# Mutating an antibody Fv against a Bacillales receiver domain

The target was a cyclic-phosphate processing Receiver domain-containing protein from Bacillales: MEQRNIFLDDVRPSPDDHILVTTAEDCMLLLKENLPVYHLSLDHDLGSKHTNGFEVVLFLLKNKTFPKRITIHSANAPAGKKMYNHLIDAKRAGVLPAHVKVFHRPLPIRFP

The starting Fv, with its heavy chain (HC) and light chain (LC) each numbered sequentially, was: VH: QVQLVQSGAEVKKPGASVKVSCKAFGYTTNLVLMHWVRQAPGQGLEWVGWIFPLSGTTNYAQKFQGRVTMTRDTSISTAYMELSRLRSDDTAVYYCARPPGFRNIISIWGQGTMVTVSS VL: DIQMTQSPSSVSASVGDRVTIACRASESIGSYLNWYQQRPGKAPQLLIYAASKLQSGVPSRFSGSGSGTDFTLTINSLQPEDFATYYCQQKYRPPLTFGGGTKLEIK

The two are predicted to dock like this:
């Protein structure tokens, strides 16, 4: 199975094994492609109040599009925690599958 | 294996525009950034910008903002870079470059397109 | 913009020599640095990514090191095909700037 890794950030660099997208809209377009995603790493602040990374969290849950791993890498601690908690709450409610791993980790993801 | 083939050399007068094409062959995707880099004769490499082919989202170096337009036609796997209001210091080889799949490693380069701006 | 400074601008060396090329960034870029080789009349070819990782097909005599602001490309036991121009490039944030290049010439 081909691994796809997506890194959403308008400022910070992506790891070499991640596709870089810089807007929430581009991230959601990429997720609509019919290809499996292993790791999705999300920032919150993307230079627009109406297209932040939280919109991607809502998109995942609405469309039942679940990467195997989701990292919230936002340096904006309150906003990042909100995204993380929303996913954790969804997991406890059975909306997000139990096998999906969710992390709240400051970035960047480093090269091996 | 992905290969990038660029359009042929161009000779332009100052004030004109040029549009360089970059067609992808082999196993390719619209899901990774396409970069444009130029090199004046005898000089170093200079990053011009990138385009995300899926959406058309672009990022240009400030030096080119207002003069460069990057576009694509996904139906023929082709990216374009147009540079307007040409001047003699725009004389350069223009390269397209991209990763070889779902990685962010800029290892696939086109052969380059020479653009000469002279009176 | 992040400025990338390469040194030296040129170096003369003989086959079998060890050559070191330096690249300094104007601010910390972590390990987001590429090295390219360019032969006359050819497109650049990626040698090293992530400061120290060899691209597929690149001989082991090439190595990269450094992080933060100071980076080094080392060529052990120069071969005739290694006489080319070398560029570093930062991949930390746009614009993805290159160093000025280092021309490696046969002595």
């Amino acid at each position: 199975m081909e691994q796809r890794n997506i890194f959403l950030d308008d400022v910070r660099p992506s790891p070499d094994d991640h596709i870089l997208v810089t807007t929430a809209e581009d991230c959601m377009l990429l997720l609509k492609e019919n290809l499996p995603v292993y790791h999705l790493s999300l920032d919150h602040d993307l230079g627009s109040k109406h297209t932040n990374g939280f919109e991607v969290v809502l998109f995942l849950l609405k469309n039942k599009t679940f990467p195997k791993r989701i990292t919230i890498h936002s340096a904006n601690a309150p906003a990042g925690k909100k995204m993380y908690n929303h996913l954790i709450d969804a997991k406890r409610a059975g909306v997000l599958p139990a096998h999906v791993k969710v992390f709240h980790r400051p970035l960047p993801i480093r090269f091996p | 294996q992905v290969q990038l083939v660029q359009s042929g050399a161009e000779v332009k007068k100052p004030g004109a525009s040029v549009k360089v094409s970059c067609k992808a062959f082999g196993y390719t995707t619209n899901l990774v950034l396409m970069h444009w880099v130029r090199q004046a004769p005898g000089q170093g490499l200079e990053w011009v910008g990138w385009i995300f082919p899926l959406s058309g989202t672009t990022n240009y170096a400030q030096k080119f903002q207002g003069r460069v337009t990057m576009t694509r036609d996904t139906s023929i796997s082709t990216a374009y870079m147009e540079l307007s209001r040409l001047r003699s210091d725009d004389t350069a080889v223009y390269y397209c470059a991209r990763p070889p799949g779902f990685r962010n490693i800029i290892s696939i380069w086109g052969q380059g397109t020479m653009v000469t701006v002279s009176s | 913009d992040i400025q990338m400074t390469q040194s030296p601008s040129s170096v003369s060396a003989s086959v079998g020599d060890r050559v070191t090329i330096a690249c300094r960034a104007s601010e910390s870029i972590g390990s987001y640095l590429n090295w390219y080789q360019q032969r006359p009349g050819k497109a650049p070819q990626l040698l090293i990514y992530a400061a120290s990782k060899l691209q597929s097909g690149v001989p082991s005599r090439f190595s990269g090191s450094g992080s933060g602001t100071d980076f080094t490309l080392t060529i052990n036991s120069l071969q005739p095909e290694d006489f080319a121009t070398y560029y570093c490039q930062q991949k930390y944030r746009p614009p993805l700037t290159f160093g000025g290049g280092t021309k490696l010439e046969i002595k």

All structures were modeled, so every effect on binding is a prediction rather than a measurement.

## Design 1

The mutations were L to D at HC position 31 and Y to W at LC position 32. The leucine had rested against target L30 and E33, the tyrosine against P13. Versus the starting template, this variant was predicted to be the weaker binder.

HC D31 formed a salt bridge with target R4 and touched I19 and L30, while LC W32 added a hydrogen bond to the target's S14 backbone. Desolvating a carboxylate beside hydrophobic residues may have outweighed these gains.

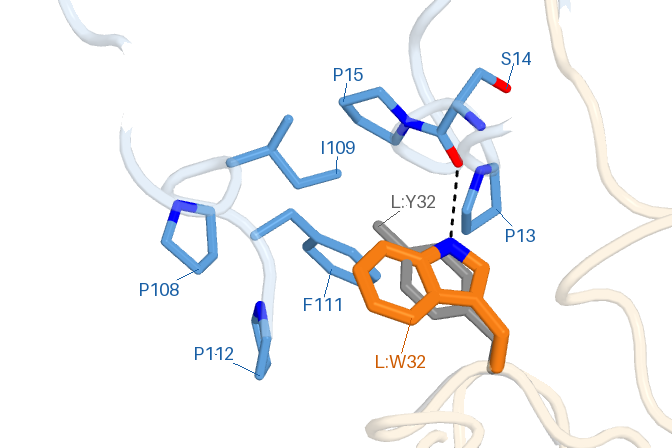
LC Y to W at position 32 near target P13 and S14, with the old side chain gray, the new one orange and target residues blue. Throughout, dashed lines are the polar contacts of just the one model drawn; some don't hold up in repeat predictions, and the text doesn't count them.

## Design 2

The LC received K to L at position 53, which lacked steady contacts, and K to M at position 91, which had a salt bridge to target D16. The modeled variant engaged the target about as strongly as the template did, and was not kept.

LC M91 only grazed target P13, but HC V32 gained target I19 and HC F102 gained I6 and L30. This packing may have offset the lost bridge.

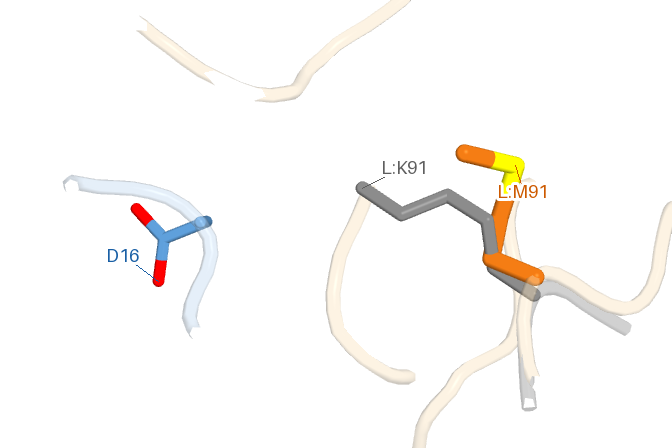
LC K to M at position 91, with target D16.

## Design 3

N to R at HC position 104 accompanied Y to F at LC position 32, beside target P13. The asparagine had hydrogen-bonded to target S14 and paired backbones with D16. Together, the mutations sharply lowered predicted affinity.

No reliable pose emerged. Arginine may have been too long for the site, although the lost tyrosine hydroxyl could also have mattered.

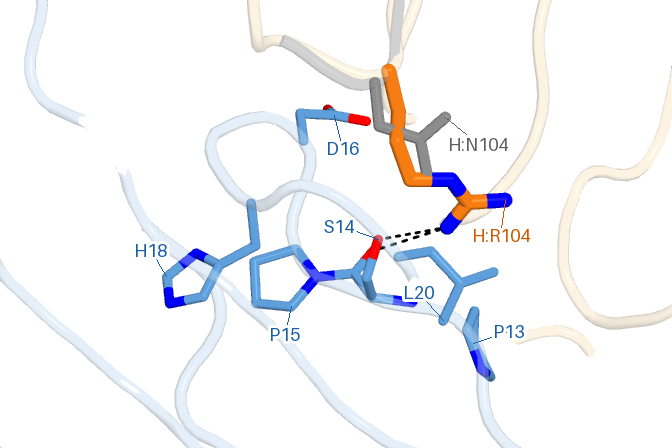
HC N to R at position 104, with target S14 and D16.

## Design 4

N to Y at HC position 104 replaced the same partner of target S14 and D16, while Y to I at LC position 92 removed a ring from target P13. The change was predicted to hurt binding severely.

The Fv could not be placed with confidence. Crowding at the target loop and lost ring-to-proline packing were both plausible causes.

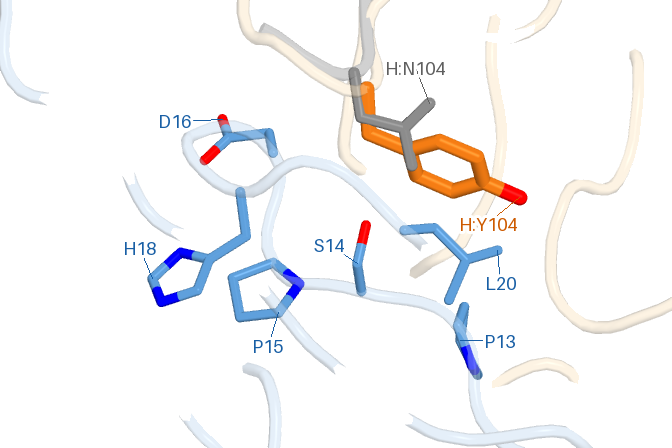
HC N to Y at position 104, with target S14, D16 and L20.

## Design 5

The HC received L to Q at position 33 and R to A at position 103, which had brushed target L20 and D16, respectively. Carrying both, the modeled complex appeared more stable, and this design became the template.

HC Q33 still brushed target L20, HC A103 lightly met D16, H18 and I19, and HC V32 gained packing against I19. Removing a long, little-used arginine may have let the loops settle, but neither mutation was tested alone here.

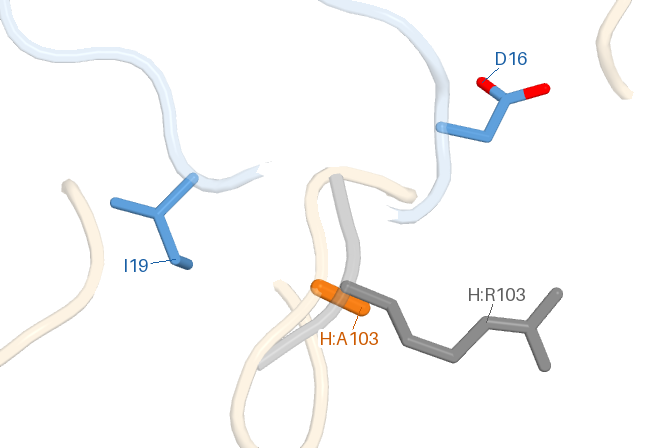
HC R to A at position 103, with target D16 and I19.

## Design 6

F to K at HC position 52 replaced a ring lying against target V21 and D26, and I to K at HC position 105 replaced a contact with D16. Predicted recognition was far poorer than in the template.

The model gave no dependable pose. Nearby aspartates apparently did not compensate for trading hydrophobic packing for flexible, charged lysines.

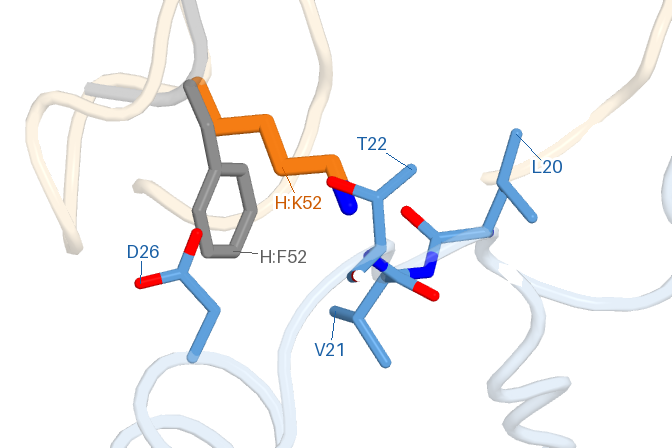
HC F to K at position 52, overlaid on the earlier pose beside target V21 and D26.

## Design 7

Q to L at HC position 33, near target L20, was paired with F to Y at HC position 102, which had packed against R4, I6, I19 and L30. Versus the template, this was predicted to be a much weaker binder.

HC Y102 kept target R4 and I19 but exchanged I6 and L30 for L35. HC L33 still grazed target L20, and HC V32 lost I19. The hydroxyl may have shifted the ring unfavorably in this background, though the two effects were not separated.

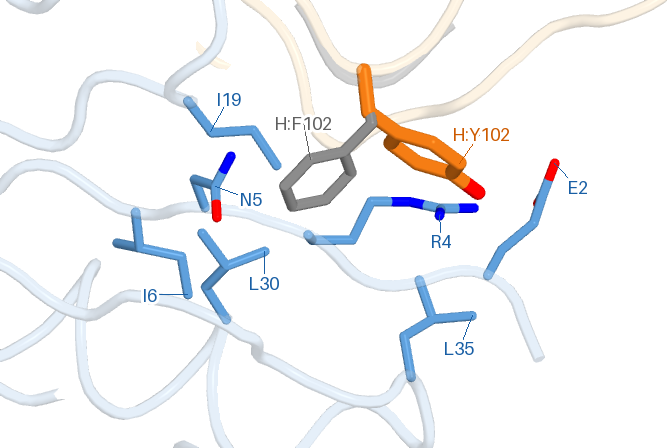
HC F to Y at position 102, with target R4, I6, I19, L30 and L35.

## Design 8

P to A at HC position 100 and I to V at LC position 29 altered residues without steady target contacts. The modeled variant engaged the target more strongly than the template did, and replaced it.

Neither new residue made steady contact, and HC V32 lost target I19, so contacts did not explain the gain. Altered loop flexibility or internal packing was a possibility.

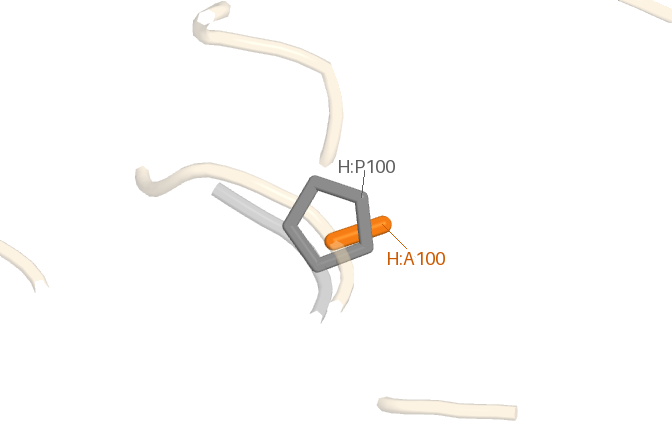
HC P to A at position 100, with no target residue near enough to draw.

## Design 9

I to H at HC position 105 and Y to V at LC position 32 changed the residues lying against target D16 and P13, respectively. The pair greatly lowered computed affinity.

HC H105 hydrogen-bonded to target D16, HC N104 bonded to the P15 backbone, and LC V32 still touched P13. LC K91 lost its salt bridge, a loss tolerated in design 2. The new polar bonds probably could not replace the broad packing of tyrosine or isoleucine.

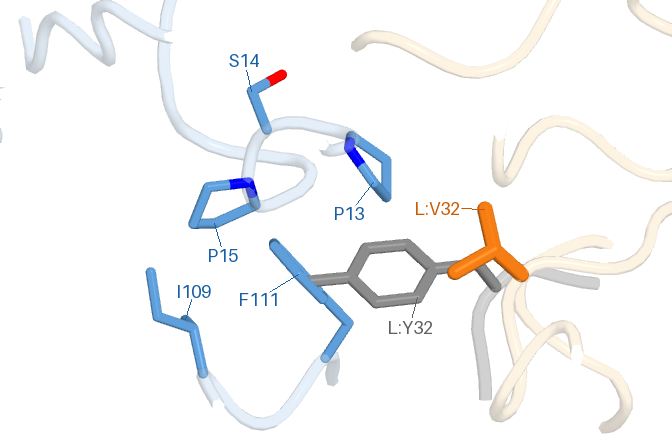
LC Y to V at position 32, with target P13, S14 and P15.

## Design 10

The sole mutation was A to S at HC position 103, previously just touching target D16. The change was predicted to help binding and entered the template.

HC S103 lightly contacted target D16 through I19, and HC V32 regained I19. A small polar side chain seemed to suit this largely polar stretch.

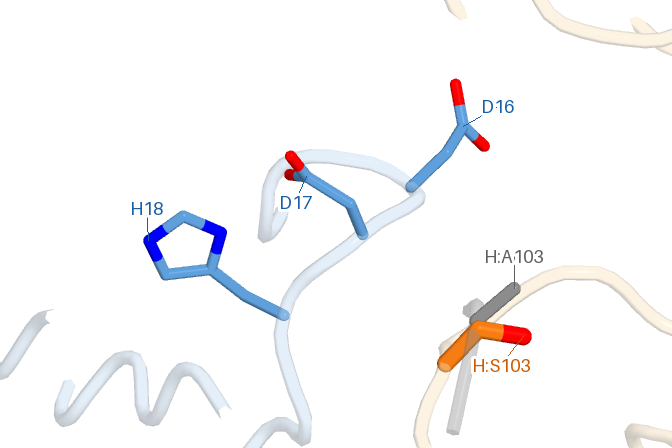
HC A to S at position 103, with target D16, D17 and H18.

## Design 11

S to Y at HC position 103 came with K to V at LC position 91. The serine had skimmed target D16 through I19, and the lysine by now only brushed P13 and D16. Carrying both mutations, the modeled complex appeared far less stable than the template.

No trustworthy pose was obtained. Tyrosine may have overfilled the serine's space, though valine could have contributed.

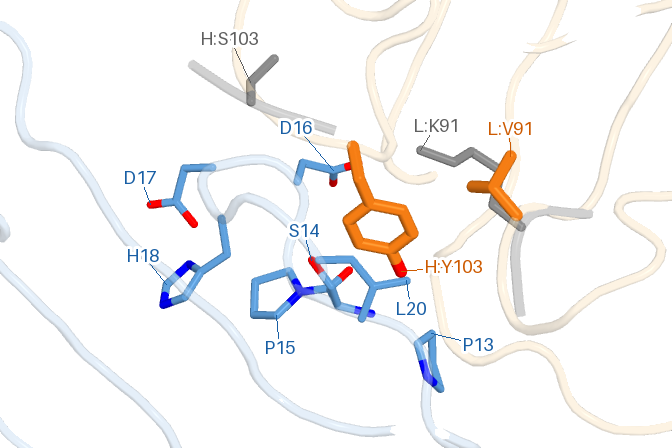
HC S to Y at position 103 and LC K to V at position 91, overlaid on the earlier pose near target P13 through H18.

## Design 12

N to F at HC position 104 and Y to W at LC framework position 49 enlarged two residues that had packed against target D16. Predicted recognition was poorer than in the template.

HC F104 kept the backbone bond to target D16 and packed against S14 and L20, while LC W49 retained D16. Larger, more hydrophobic residues probably made poor neighbors for this acidic loop.

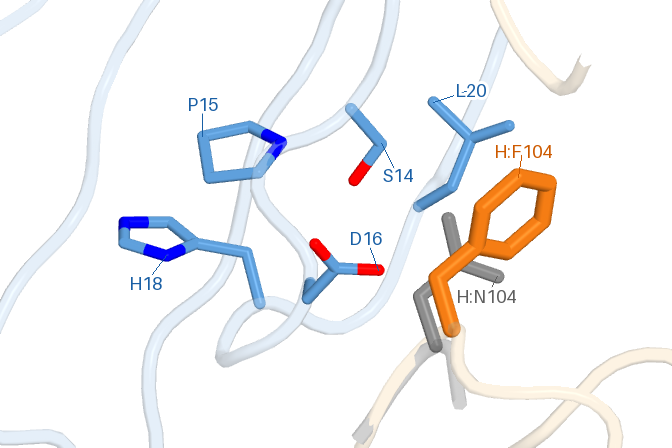
HC N to F at position 104, with target S14, D16 and L20.

## Design 13

The HC received T to S at position 57, hydrogen-bonded to target D26, and N to L at position 104, set against D16. Versus the template, the variant was expected to bind far more weakly.

Both positions kept their hydrogen bonds, and HC L104 reached target L20. However, HC V32 and F102 lost target I19, and HC L31 moved from E33 to I19. The new side chains may have pulled neighboring loops out of register.

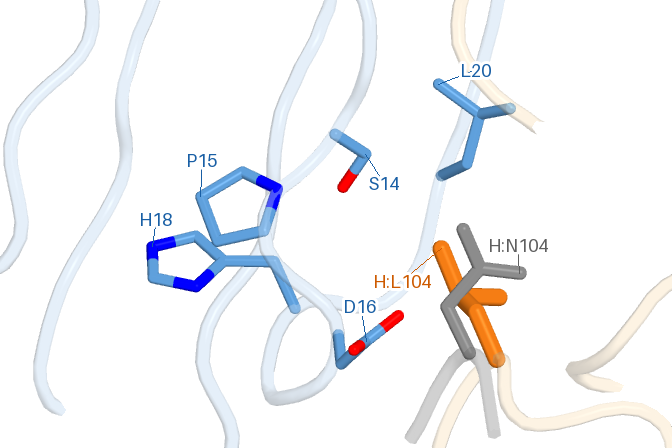
HC N to L at position 104, with target D16 and L20.

## Design 14

Q to L at HC position 33 was made alone, replacing a glutamine now hydrogen-bonded to the target's L20 backbone. The modeled variant engaged the target about as strongly as the template, which kept its glutamine.

Leucine only grazed target L20, so the bond seemed worth little. By inference, HC position 103 had mattered more in design 5, and HC position 102 in design 7.

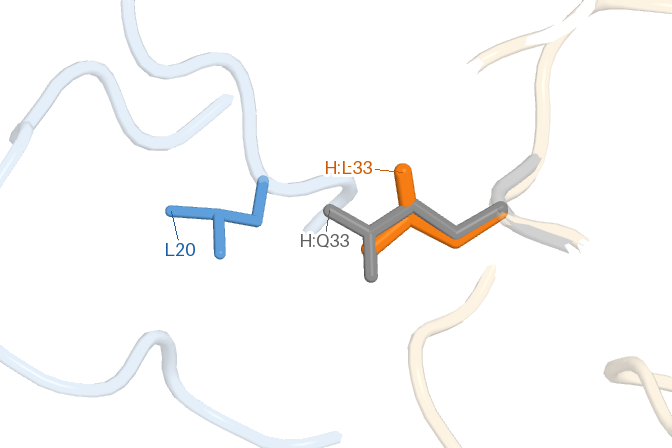
HC Q to L at position 33, with target L20.

## Design 15

T to H at HC position 57 replaced a hydrogen-bond partner of target D26, and G to N at HC position 101 replaced a faint contact with E2. These mutations lowered predicted affinity steeply.

Both contacts persisted, but HC V32, Q33 and W50 lost target I19, L20 and T22, respectively. Histidine's bulk or the loss of glycine's backbone freedom may have displaced them.

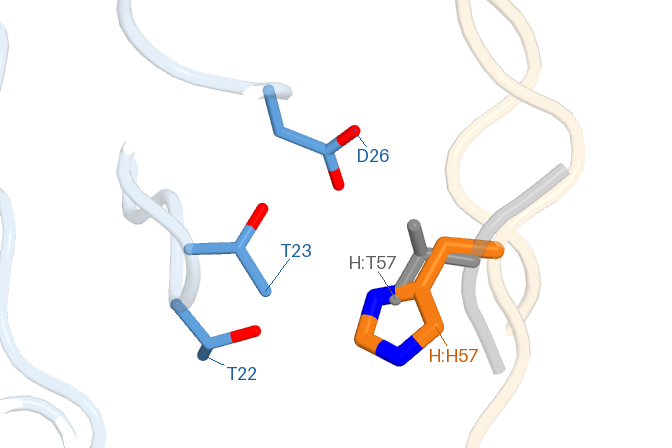
HC T to H at position 57, with target T22, T23 and D26.

## Design 16

The HC received F to G at position 102 and S to R at position 103. The phenylalanine had covered target R4 and I19 and made a backbone hydrogen bond with E2, while the serine had skimmed D16 through I19. The change was predicted to hurt binding badly.

Both new residues made only glancing contacts, HC V32 lost target I19, and LC Y49 lost D16. Removing the ring probably left a gap that arginine could not fill.

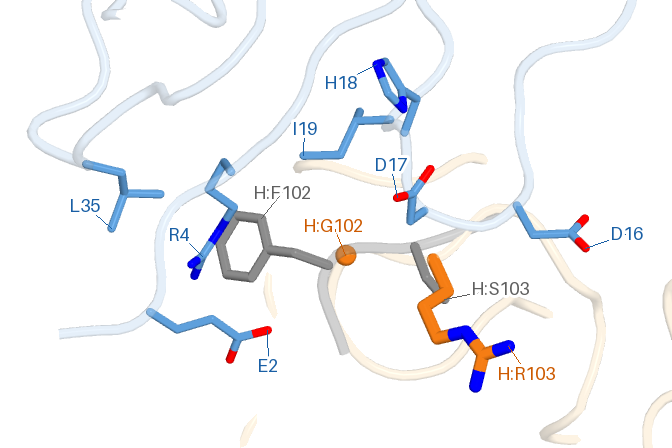
HC F to G at position 102 and S to R at position 103, with target E2, R4, D16 and I19.

## Design 17

L to Q at HC position 31 was combined with F to Y at HC position 102. The leucine had touched target L30 and E33, the phenylalanine E2, R4 and I19. Carrying both, the modeled complex appeared more stable, and the design became the template.

HC Q31 kept leucine's contacts and hydrogen-bonded to target R4. HC Y102 packed against target E2, R4, I19 and L35, HC Y27 bonded to E2, and HC V32 lost I19. Glutamine may have reached R4 without aspartate's desolvation cost. Given design 7, tyrosine's value probably depended on its surroundings.

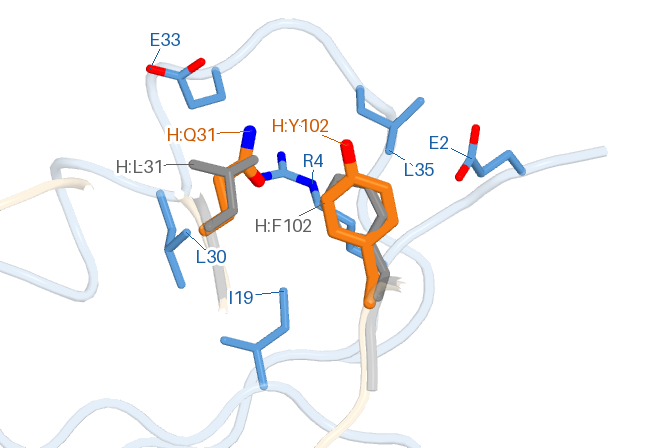
HC F to Y at position 102 and L to Q at position 31, with target E2, R4, I19, L30, E33 and L35.

## What the predictions favored

Design 17 was the best overall, with far better predicted binding than the start. It carried HC Q31, Q33, A100, Y102 and S103, and LC V29: VH: QVQLVQSGAEVKKPGASVKVSCKAFGYTTNQVQMHWVRQAPGQGLEWVGWIFPLSGTTNYAQKFQGRVTMTRDTSISTAYMELSRLRSDDTAVYYCARPAGYSNIISIWGQGTMVTVSS VL: DIQMTQSPSSVSASVGDRVTIACRASESVGSYLNWYQQRPGKAPQLLIYAASKLQSGVPSRFSGSGSGTDFTLTINSLQPEDFATYYCQQKYRPPLTFGGGTKLEIK

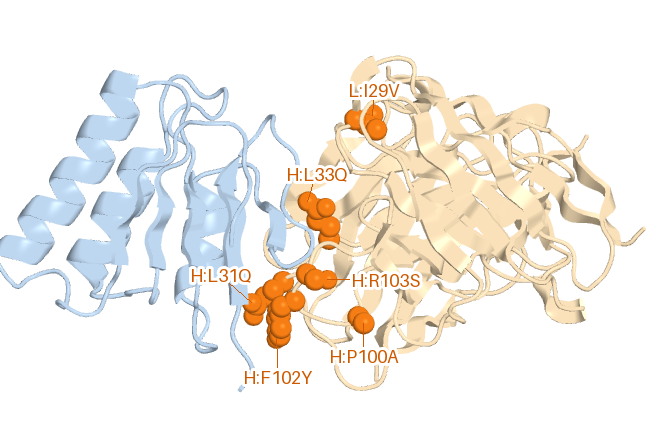
The final complex, with the target pale blue, the binder pale orange and side chains differing from the start as orange spheres.

The predictions favored an aromatic ring at HC position 102 over target R4 and I19, with tyrosine succeeding alongside a neutral glutamine at HC position 31. Around the target's D26 to L30 helix and neighboring V21 and T22, HC W50, F52 and L54 supplied packing, while the small hydroxyl residues HC S55 and T57 bonded to D26.

Along the target's P13 to H18 loop, the preferred residues were serine at HC position 103, asparagine at 104 and isoleucine at 105, with tyrosines at LC positions 32, 49 and 92. Every design replacing HC N104 fared worse, although each carried a second mutation.

On this mostly paired evidence, the predictions argued against bulk at HC positions 57, 101, 103 and 104, against added charge at HC positions 31, 52 and 105, and against giving up aromatic packing for extra polar bonds.